# Side-chain changes in a nanobody designed against a DUF35 domain-containing protein

The target is a DUF35 domain-containing protein from a Rhodobiaceae bacterium.

Target sequence: MDILQVYKCVKCSKETFPQKLICNNCGSIDFIMINSEHAIVEETSIIRHMLGSKDWKPRKIGSVRTNKGVLLTVGLSDEIVSGDKIILFQKDGAILGRKE

Starting nanobody (VHH), numbered sequentially along the chain: QVKLEESGGGLVQAGGSLRLSCAASERSGSIKAMAWFRQAPGAEREFVAVIRLSGGVTYYADSVKGRFTISRDNAKVTVYLQMNNLKREDTAVYFCAVLVRPVLTDNEKNYDYWGQGTQVTVSS

The predicted pose of the binder on its target:
């Protein structure tokens, strides 16, 4: 499992995810990948299963915000609620959060 | 394969300056960026600065910004770290690292090749 990396504009420091071709704040094309581990959960939802019986399980997701204001939709453990502090990581191409 | 040789380390008094060098000893068009990291005794290795060889775009850790300058020699695959106004907390082994991918990063796990390190000691 890898620490989530976001893209920081080297000119104006605005952070974004996913990578953009051009910084929407200052127009620079130059970015650096940096670790972005910490976020706070803003809202959660449960994607209910669609009945096809055994291939779908309810999944909690949430909108979360990093320390620098990057907004992400991530998969969450069931115990996580709005306001919780979480650690962001990537697994198999998915962005996930776990309680700190 | 890329081999890196750091040089320029040593003992210096607080407030002083040093200049580190890192030369890649292999002909290569594959190197896209070069960086400096450092490791104090008992600590994890931390990012210091990176320069993209194309266009010379730089990025610095907050702890060294304004005091350190990373630069490159346009005629060689060589980078320098000019360290001014040195402090005791700058004492560390300094490592040169290279990226062969078109991305800048402060994460050591993304770097492809590493030098052996050069000791910098700042005395009071």
């Amino acid at each position: 499992m890898d620490i989530l990396q976001v893209y920081k504009c080297v000119k104006c420091s605005k952070e974004t995810f996913p990578q953009k071709l051009i910084c929407n704040n200052c127009g620079s094309i130059d970015f650096i990948m940096i670790n972005s581990e910490h976020a706070i959960v803003e809202e959660t939802s449960i994607i209910r299963h669609m009945l096809g019986s055994k291939d779908w399980k309810p999944r909690k997701i949430g909108s979360v915000r990093t320390n620098k204001g990057v907004l992400l939709t991530v998969g969450l453990s069931d115990e996580i609620v709005s306001g919780d502090k979480i650690i962001l990581f990537q697994k198999d191409g998915a962005i996930l959060g776990r309680k700190e | 394969q890329v081999k890196l040789e750091e040089s320029g380390g040593g003992l210096v008094q607080a407030g002083g300056s040093l200049r580190l060098s890192c030369a890649a000893s292999e002909r290569s068009g594959s190197i896209k960026a070069m960086a400096w990291f450092r490791q104090a005794p008992g600590a994890e290795r931390e990012f210091v600065a990176v320069i993209r060889l194309s266009g010379g775009v730089t990025y610095y850790a907050d702890s060294v910004k304004g005091r350190f300058t990373i630069s490159r020699d346009n005629a060689k695959v060589t980078v320098y770290l000019q360290m001014n106004n040195l402090k005791r907390e700058d004492t560390a082994v300094y490592f040169c690292a290279v990226l062969v991918r078109p991305v800048l990063t402060d994460n050591e796990k993304n770097y492809d090749y590493w030098g052996q390190g050069t000791q910098v000691t700042v005395s009071s």

All structures and binding outcomes described here are computed predictions, with no affinity measurements behind them.

## Round 1: L104G

L104G, in CDR3, is predicted to destabilize the complex. In the parent sequence, the nanobody's Leu104 rests against target Ile32 and forms a main-chain hydrogen bond with target Met33. The variant cannot be placed reliably on the target. Glycine removes the hydrophobic side chain and loosens the backbone, and either effect could weaken this attachment to the target's strand.

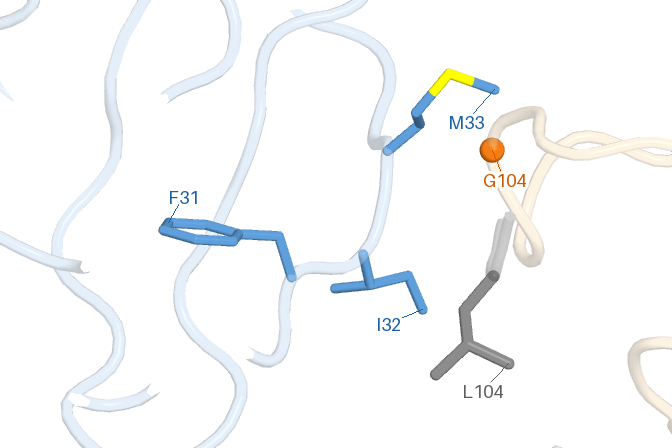
L104G overlaid on the parent's pose near target Phe31, Ile32 and Met33, with the old side chain in gray, the new one in orange and target residues in blue. Each close-up shows one of several predicted models, with close polar atoms joined by dashes; the text goes by what most predictions agree on, which may be fewer bonds.

## Round 2: R52Y/V57Y/L104I/D106A

With R52Y/V57Y/L104I/D106A, predicted affinity decreases. In the parent's CDR2, Arg52 forms a salt bridge with target Asp30, and Val57 lies against the same residue. In CDR3, Leu104 and Asp106 bond to the backbone of target Met33 and contact target Ile32 and Ile34, respectively. Tyrosine cannot replace the arginine's charge, but with both loops altered and the variant's placement uncertain, no single change can be blamed.

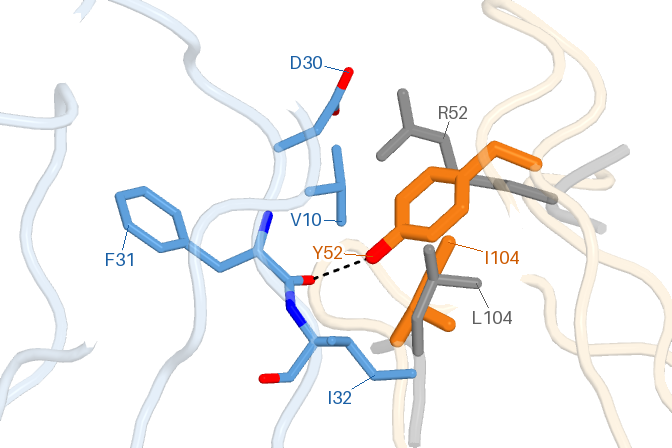
L104I and R52Y with target Val10, Asp30, Phe31 and Ile32.

## Round 3: Y59W/L104M/T105I/D106F

The Y59W/L104M/T105I/D106F variant is predicted to bind more weakly. The parent's Tyr59, in CDR2, hydrogen-bonds to target Lys8 and lies against both it and Ile32, while Thr105 hydrogen-bonds to the backbone of target Met33. The variant lacks both hydroxyl groups and adds bulk at positions 59 and 106. No dependable binding geometry emerges, so lost hydrogen bonds and crowding remain only possible explanations.

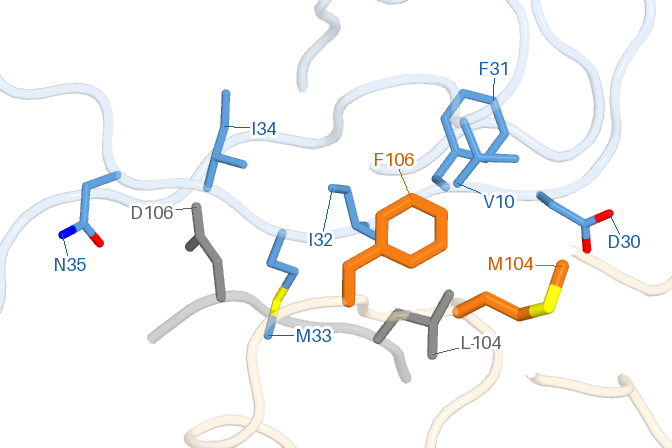
L104M and D106F with target Val10 and the stretch from Asp30 to Asn35.

## Round 4: T105N

T105N is predicted to stabilize the complex. The nanobody's Thr105 touches target Met33 and hydrogen-bonds to its backbone, whereas Asn105 hydrogen-bonds to target Gln5 on another strand. An amide can both donate and accept hydrogen bonds, which suits a glutamine partner, and the new pairing apparently outweighs the contacts given up. The variant becomes the parent sequence.

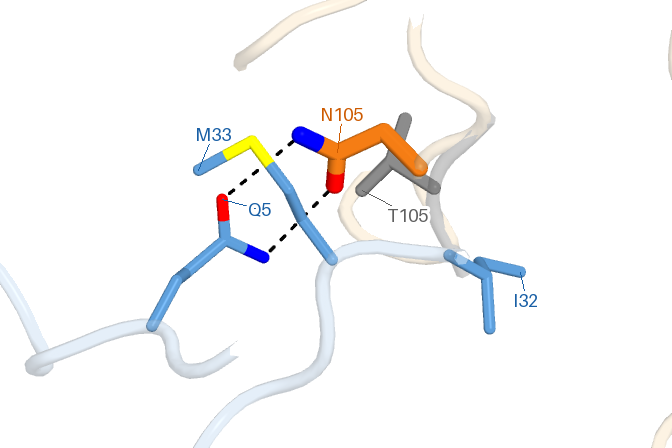
T105N with target Gln5, Ile32 and Met33.

## Round 5: R52K

R52K leaves predicted affinity essentially unchanged. Like arginine, the nanobody's Lys52 forms a salt bridge with target Asp30, suggesting that a positive charge on a long side chain serves here with or without a guanidinium group. The parent sequence keeps Arg52.

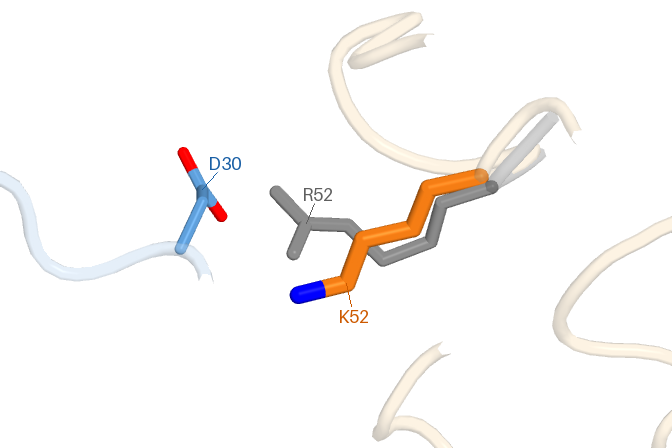
R52K with target Asp30.

## Round 6: N107L

N107L is predicted to destabilize the complex severely. The parent's Asn107, in CDR3, hydrogen-bonds to target Asn35. Leucine is similar in size and branching but cannot make that bond, and the variant has no well-defined position on the target. The amide's polarity therefore seems to matter more than the space it fills.

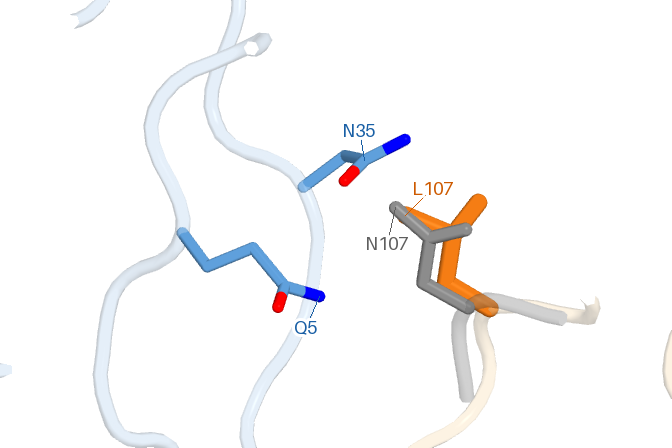
N107L with target Gln5 and Asn35.

## Round 7: D106V

With D106V, predicted affinity increases. The nanobody's Val106 keeps the main-chain hydrogen bond to target Met33 and the contact with target Ile34, and it also reaches target Ile32. Replacing a carboxylate with a compact hydrocarbon beside these isoleucines plausibly improves packing and avoids the cost of stripping water from a charge. The gain comes despite the loss of a hydrogen bond between the nanobody's Asn110 and target Gln5. Val106 is carried forward.

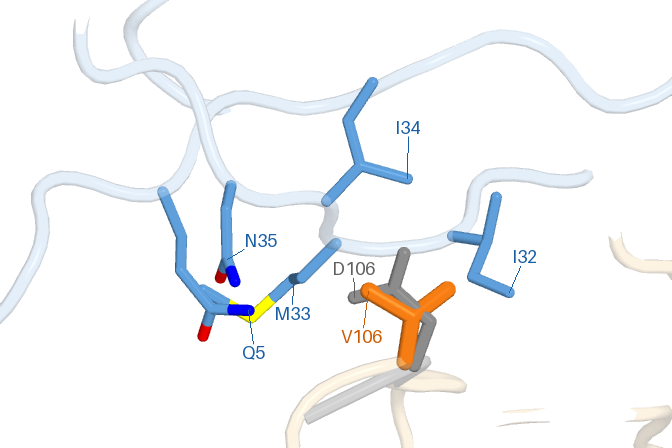
D106V with target Gln5, Ile32, Met33, Ile34 and Asn35.

## Round 8: T58D/Y59N/V103T/N110D

The T58D/Y59N/V103T/N110D variant is predicted to bind much more weakly. In the parent, Tyr59 spans target Lys8 and Ile32, and Val103 nestles against target Tyr7 and Met33. Thr58 has no persistent contact, and Asn110 only grazes target Gln5. Making positions 59 and 103 more polar could erode hydrophobic packing, but the variant is not reliably positioned and the added negative charges may also contribute.

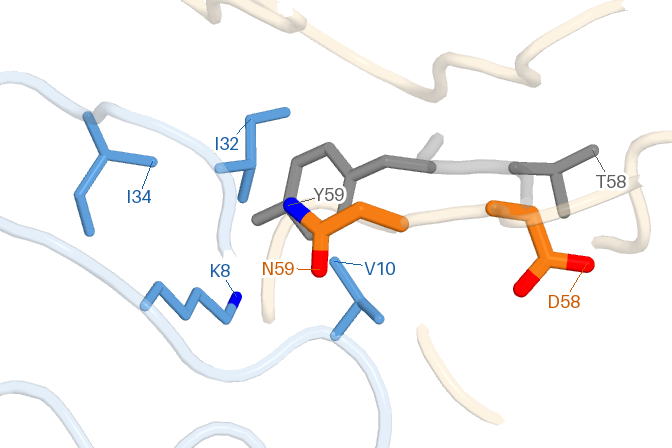
Y59N and T58D with target Lys8, Val10, Ile32 and Ile34.

## Round 9: R52K

R52K, now in the presence of Asn105 and Val106, has no appreciable effect on predicted affinity. Either basic residue at nanobody position 52 again pairs with target Asp30, so the valine in CDR3 has not created a preference between them. The parent sequence is retained.

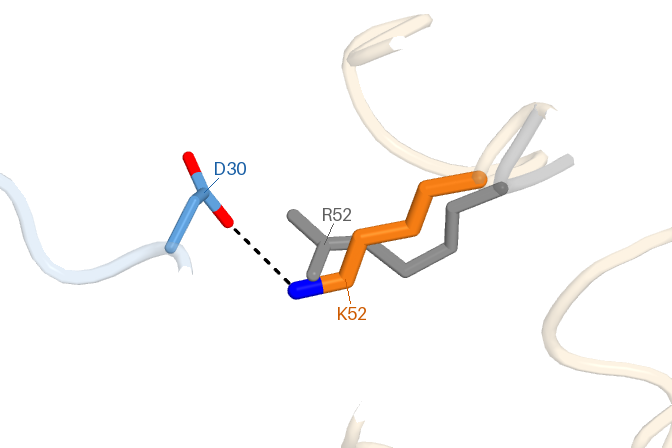
R52K with target Asp30.

## Round 10: N107Y

N107Y is predicted to destabilize the complex. The nanobody's Tyr107 gives up the hydrogen bond to target Asn35 and instead lies against target Ile3 and Gln5, while its Asn110 regains a hydrogen bond to Gln5. These contacts may explain why tyrosine costs less than leucine does in round 6, but they do not appear to make up for the bond to Asn35.

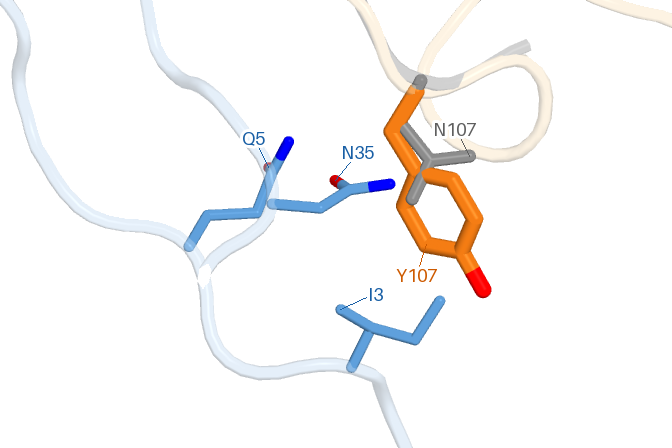
N107Y with target Ile3, Gln5 and Asn35.

## Round 11: V106F

Predicted affinity decreases sharply with V106F. The nanobody's Phe106 preserves the main-chain bond to target Met33 and still touches target Ile34, but it loses valine's contact with target Ile32. Hydrophobicity alone thus seems insufficient: a small branched side chain meets both isoleucines, whereas the large flat ring probably fits poorly.

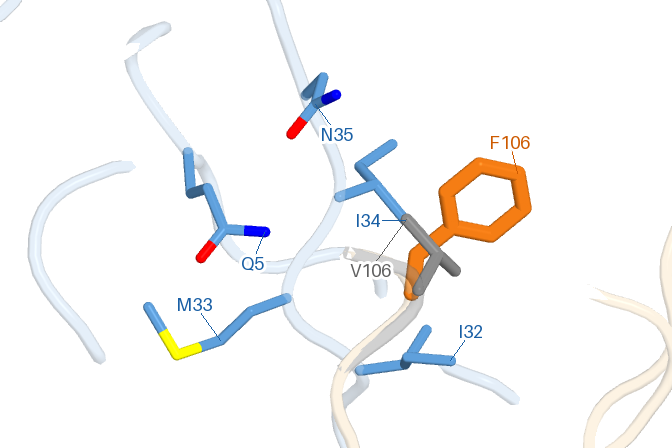
V106F with target Gln5, Ile32, Met33, Ile34 and Asn35.

## Round 12: L104E/N105T/N107W/K109Y

L104E/N105T/N107W/K109Y is predicted to destabilize the complex greatly. In the parent, Leu104 contacts target Ile32, Asn105 and Asn107 hydrogen-bond to target Gln5 and Asn35, respectively, and Lys109 forms a salt bridge with target Asp2. The variant puts a charge in place of the leucine, removes both amides and neutralizes position 109. Each change could be costly, but its placement is too uncertain to separate their effects.

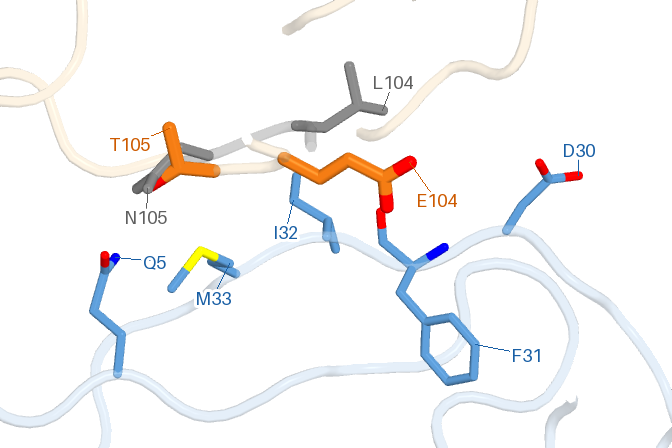
L104E and N105T overlaid on the parent's pose, with target Gln5 and Asp30 through Met33.

## Round 13: N110H

The N110H variant is predicted to bind about as tightly as the parent sequence. Asparagine and histidine at this CDR3 position both make only glancing contact with target Gln5, consistent with a peripheral site that contributes little in this background. Asn110 is kept.

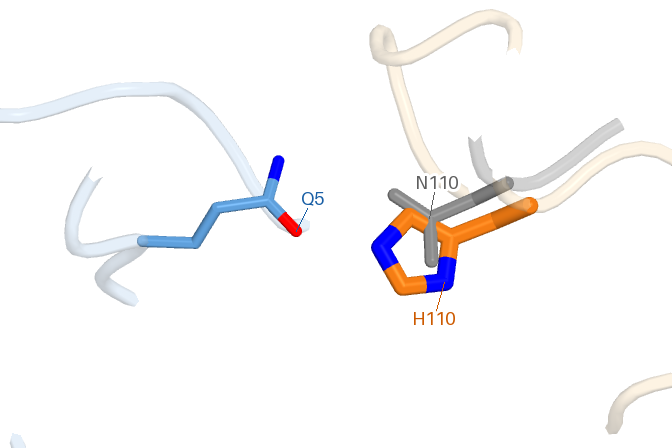
N110H with target Gln5.

## Round 14: R52K/G55N/V100K/P102G

The R52K/G55N/V100K/P102G variant is predicted to bind more tightly. In CDR2, Lys52 maintains the salt bridge with target Asp30, and Asn55 adds a hydrogen bond to that aspartate where glycine had no lasting contact. CDR3 positions 100 and 102 make no sustained contact before or after, but the nanobody's Val103 now also reaches target Phe31 and Ile32.

Replacing the adjacent proline with glycine may let Val103 settle closer. R52K is neutral alone in earlier parents, but the other changes are not tested separately, so the gain belongs to the set. All four enter the parent sequence.

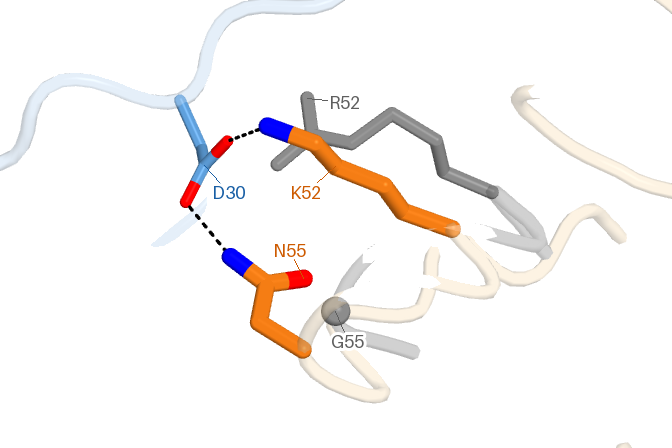
R52K and G55N with target Asp30.

## Round 15: Y59W/V103I/L104F/V106F

With Y59W/V103I/L104F/V106F, predicted affinity decreases steeply. The parent's Tyr59, Val103, Leu104 and Val106 all converge on target Ile32, with Tyr59 and Val106 also touching target Ile34. Every replacement is larger, and the variant finds no convincing fit, which suggests overcrowding. V106F is very costly alone in round 11, so the result says little about the other changes individually.

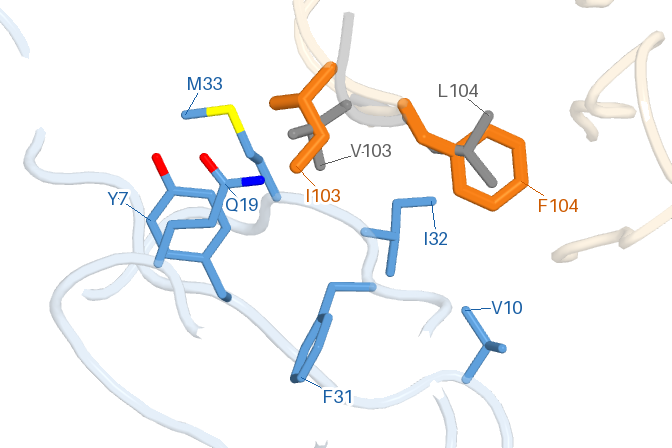
V103I and L104F with target Tyr7, Val10, Gln19, Phe31, Ile32 and Met33.

## Round 16: G29S/N105D/V106I/N110Q

G29S/N105D/V106I/N110Q is predicted to destabilize the complex strongly. The parent's Gly29, in CDR1, has no stable contact with the target, and Asn110 is marginal. Asn105 bonds to target Gln5, and Val106 meets target Ile32 and Ile34. Although the replacements are chemically modest, the variant's binding mode is unresolved, and the contacts do not explain the size of the loss.

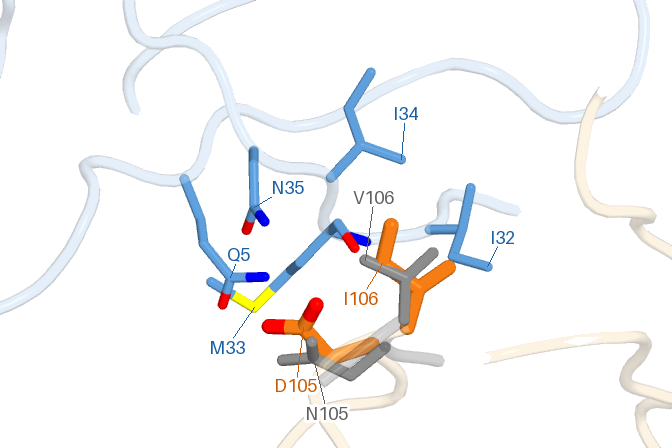
V106I and N105D overlaid on the parent's pose, with target Gln5 and Ile32 through Asn35.

## Round 17: L104W

The L104W variant is predicted to bind far more weakly. The nanobody's Trp104 retains leucine's contacts with target Ile32 and Met33, additionally touches target Val10 and Phe31, and hydrogen-bonds to the Phe31 backbone. Its neighbors lose ground, however: Val57 separates from target Asp30, and Val103 from target Phe31 and Ile32. The indole seems to gain its contacts by displacing others. Together with round 1, this points to a preference for an intermediate size.

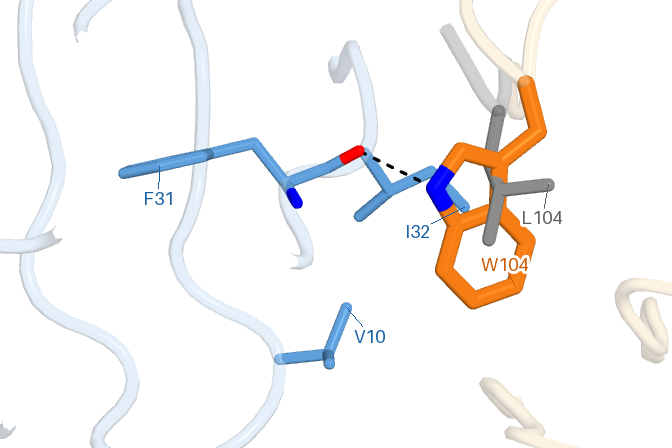
L104W with target Val10, Phe31 and Ile32.

## Round 18: V106D

Restoring the original aspartate with V106D produces a large decrease in predicted affinity. The nanobody's Asp106 still bonds to the backbone of target Met33 and touches target Ile34, but the contact with target Ile32 disappears. This mirrors round 7 and supports the inference that valine's nonpolar fit against both isoleucines is what helps.

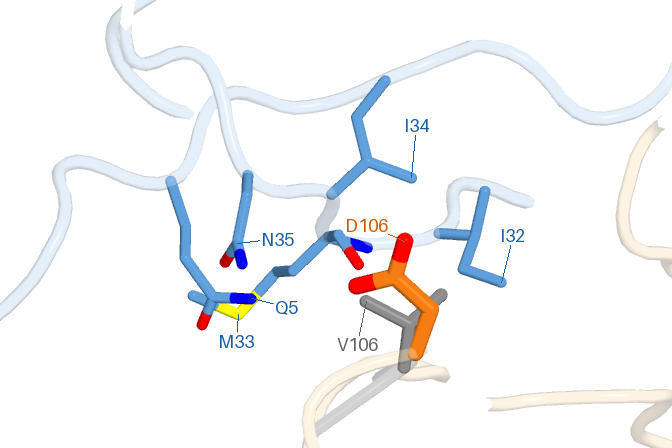
V106D with target Gln5, Ile32, Met33, Ile34 and Asn35.

## Round 19: V57T/N105D/V106I/N107D

The V57T/N105D/V106I/N107D variant is predicted to bind more weakly. The nanobody's Thr57 stays against target Val10 and Asp30 and adds a hydrogen bond to Asp30. Asp105 keeps the bond to target Gln5 and touches target Met33, while Ile106 preserves valine's contacts. Asp107, however, loses the bond to target Asn35 and only brushes Gln5.

Elsewhere in the nanobody, Leu104 gains a main-chain bond to target Phe31 and Asn110 a bond to Gln5, but Val103 leaves target Ile32. Losing the Asn35 bond fits the declines in rounds 6 and 10, although the added charges or the shifted packing could equally be responsible.

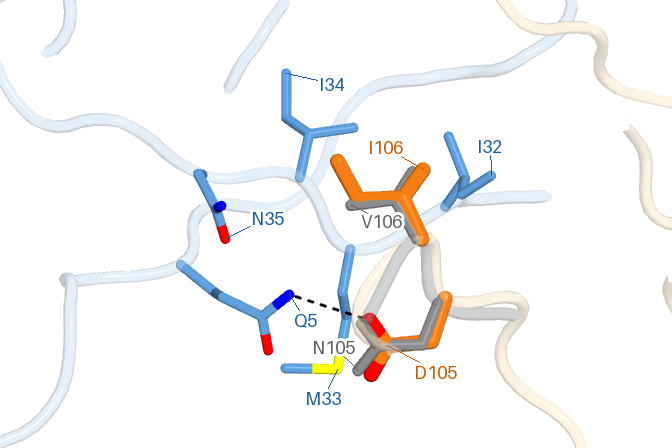
V106I and N105D with target Gln5, Ile32, Met33, Ile34 and Asn35.

## Final design and the target's preferences

The best design is the round 14 variant, which carries R52K/G55N/V100K/P102G/T105N/D106V relative to the start. It is predicted to bind much more tightly than the starting nanobody, and its interface is modelled with moderate confidence.

Final sequence: QVKLEESGGGLVQAGGSLRLSCAASERSGSIKAMAWFRQAPGAEREFVAVIKLSNGVTYYADSVKGRFTISRDNAKVTVYLQMNNLKREDTAVYFCAVLKRGVLNVNEKNYDYWGQGTQVTVSS

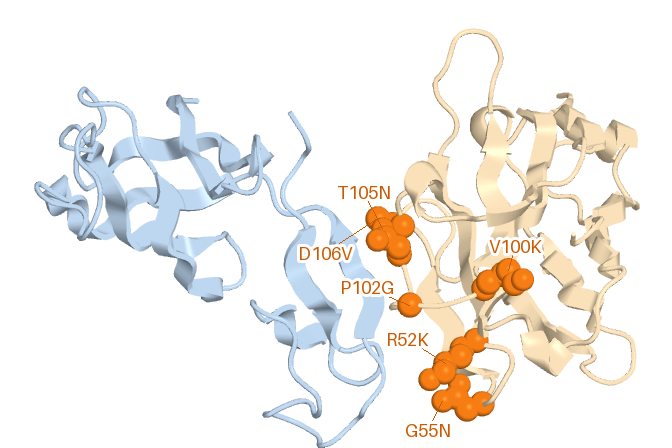
The final complex, with the target in pale blue, the nanobody in pale orange and side chains that differ from the start as orange spheres.

The predictions favor a CDR3 that lies along the target's strand from Phe31 to Asn35, held by main-chain hydrogen bonds from nanobody positions 104 and 106 to target Met33. Around target Ile32, they favor moderately sized aliphatic side chains: leucine at 104 and valine at 106, alongside Val103, which also contacts target Tyr7, Phe31 and Met33. The nanobody's Tyr59 completes this cluster and hydrogen-bonds to target Lys8.

At the polar margins, the predictions favor asparagine at nanobody positions 105 and 107, facing target Gln5 and Asn35. Arginine and lysine serve equally at 52 opposite target Asp30. Asn55 also bonds to that aspartate, Val57 lies against it and target Val10, and Lys109 pairs with target Asp2, although none of these three, nor Tyr59 or Val103, is tested alone. Position 110 accepts asparagine or histidine.

The changes to avoid are glycine or tryptophan at 104, aspartate or phenylalanine at 106, and replacements at 107 that give up the bond to target Asn35. Additional contacts from a larger side chain are not favored when they come at the expense of its neighbors' packing.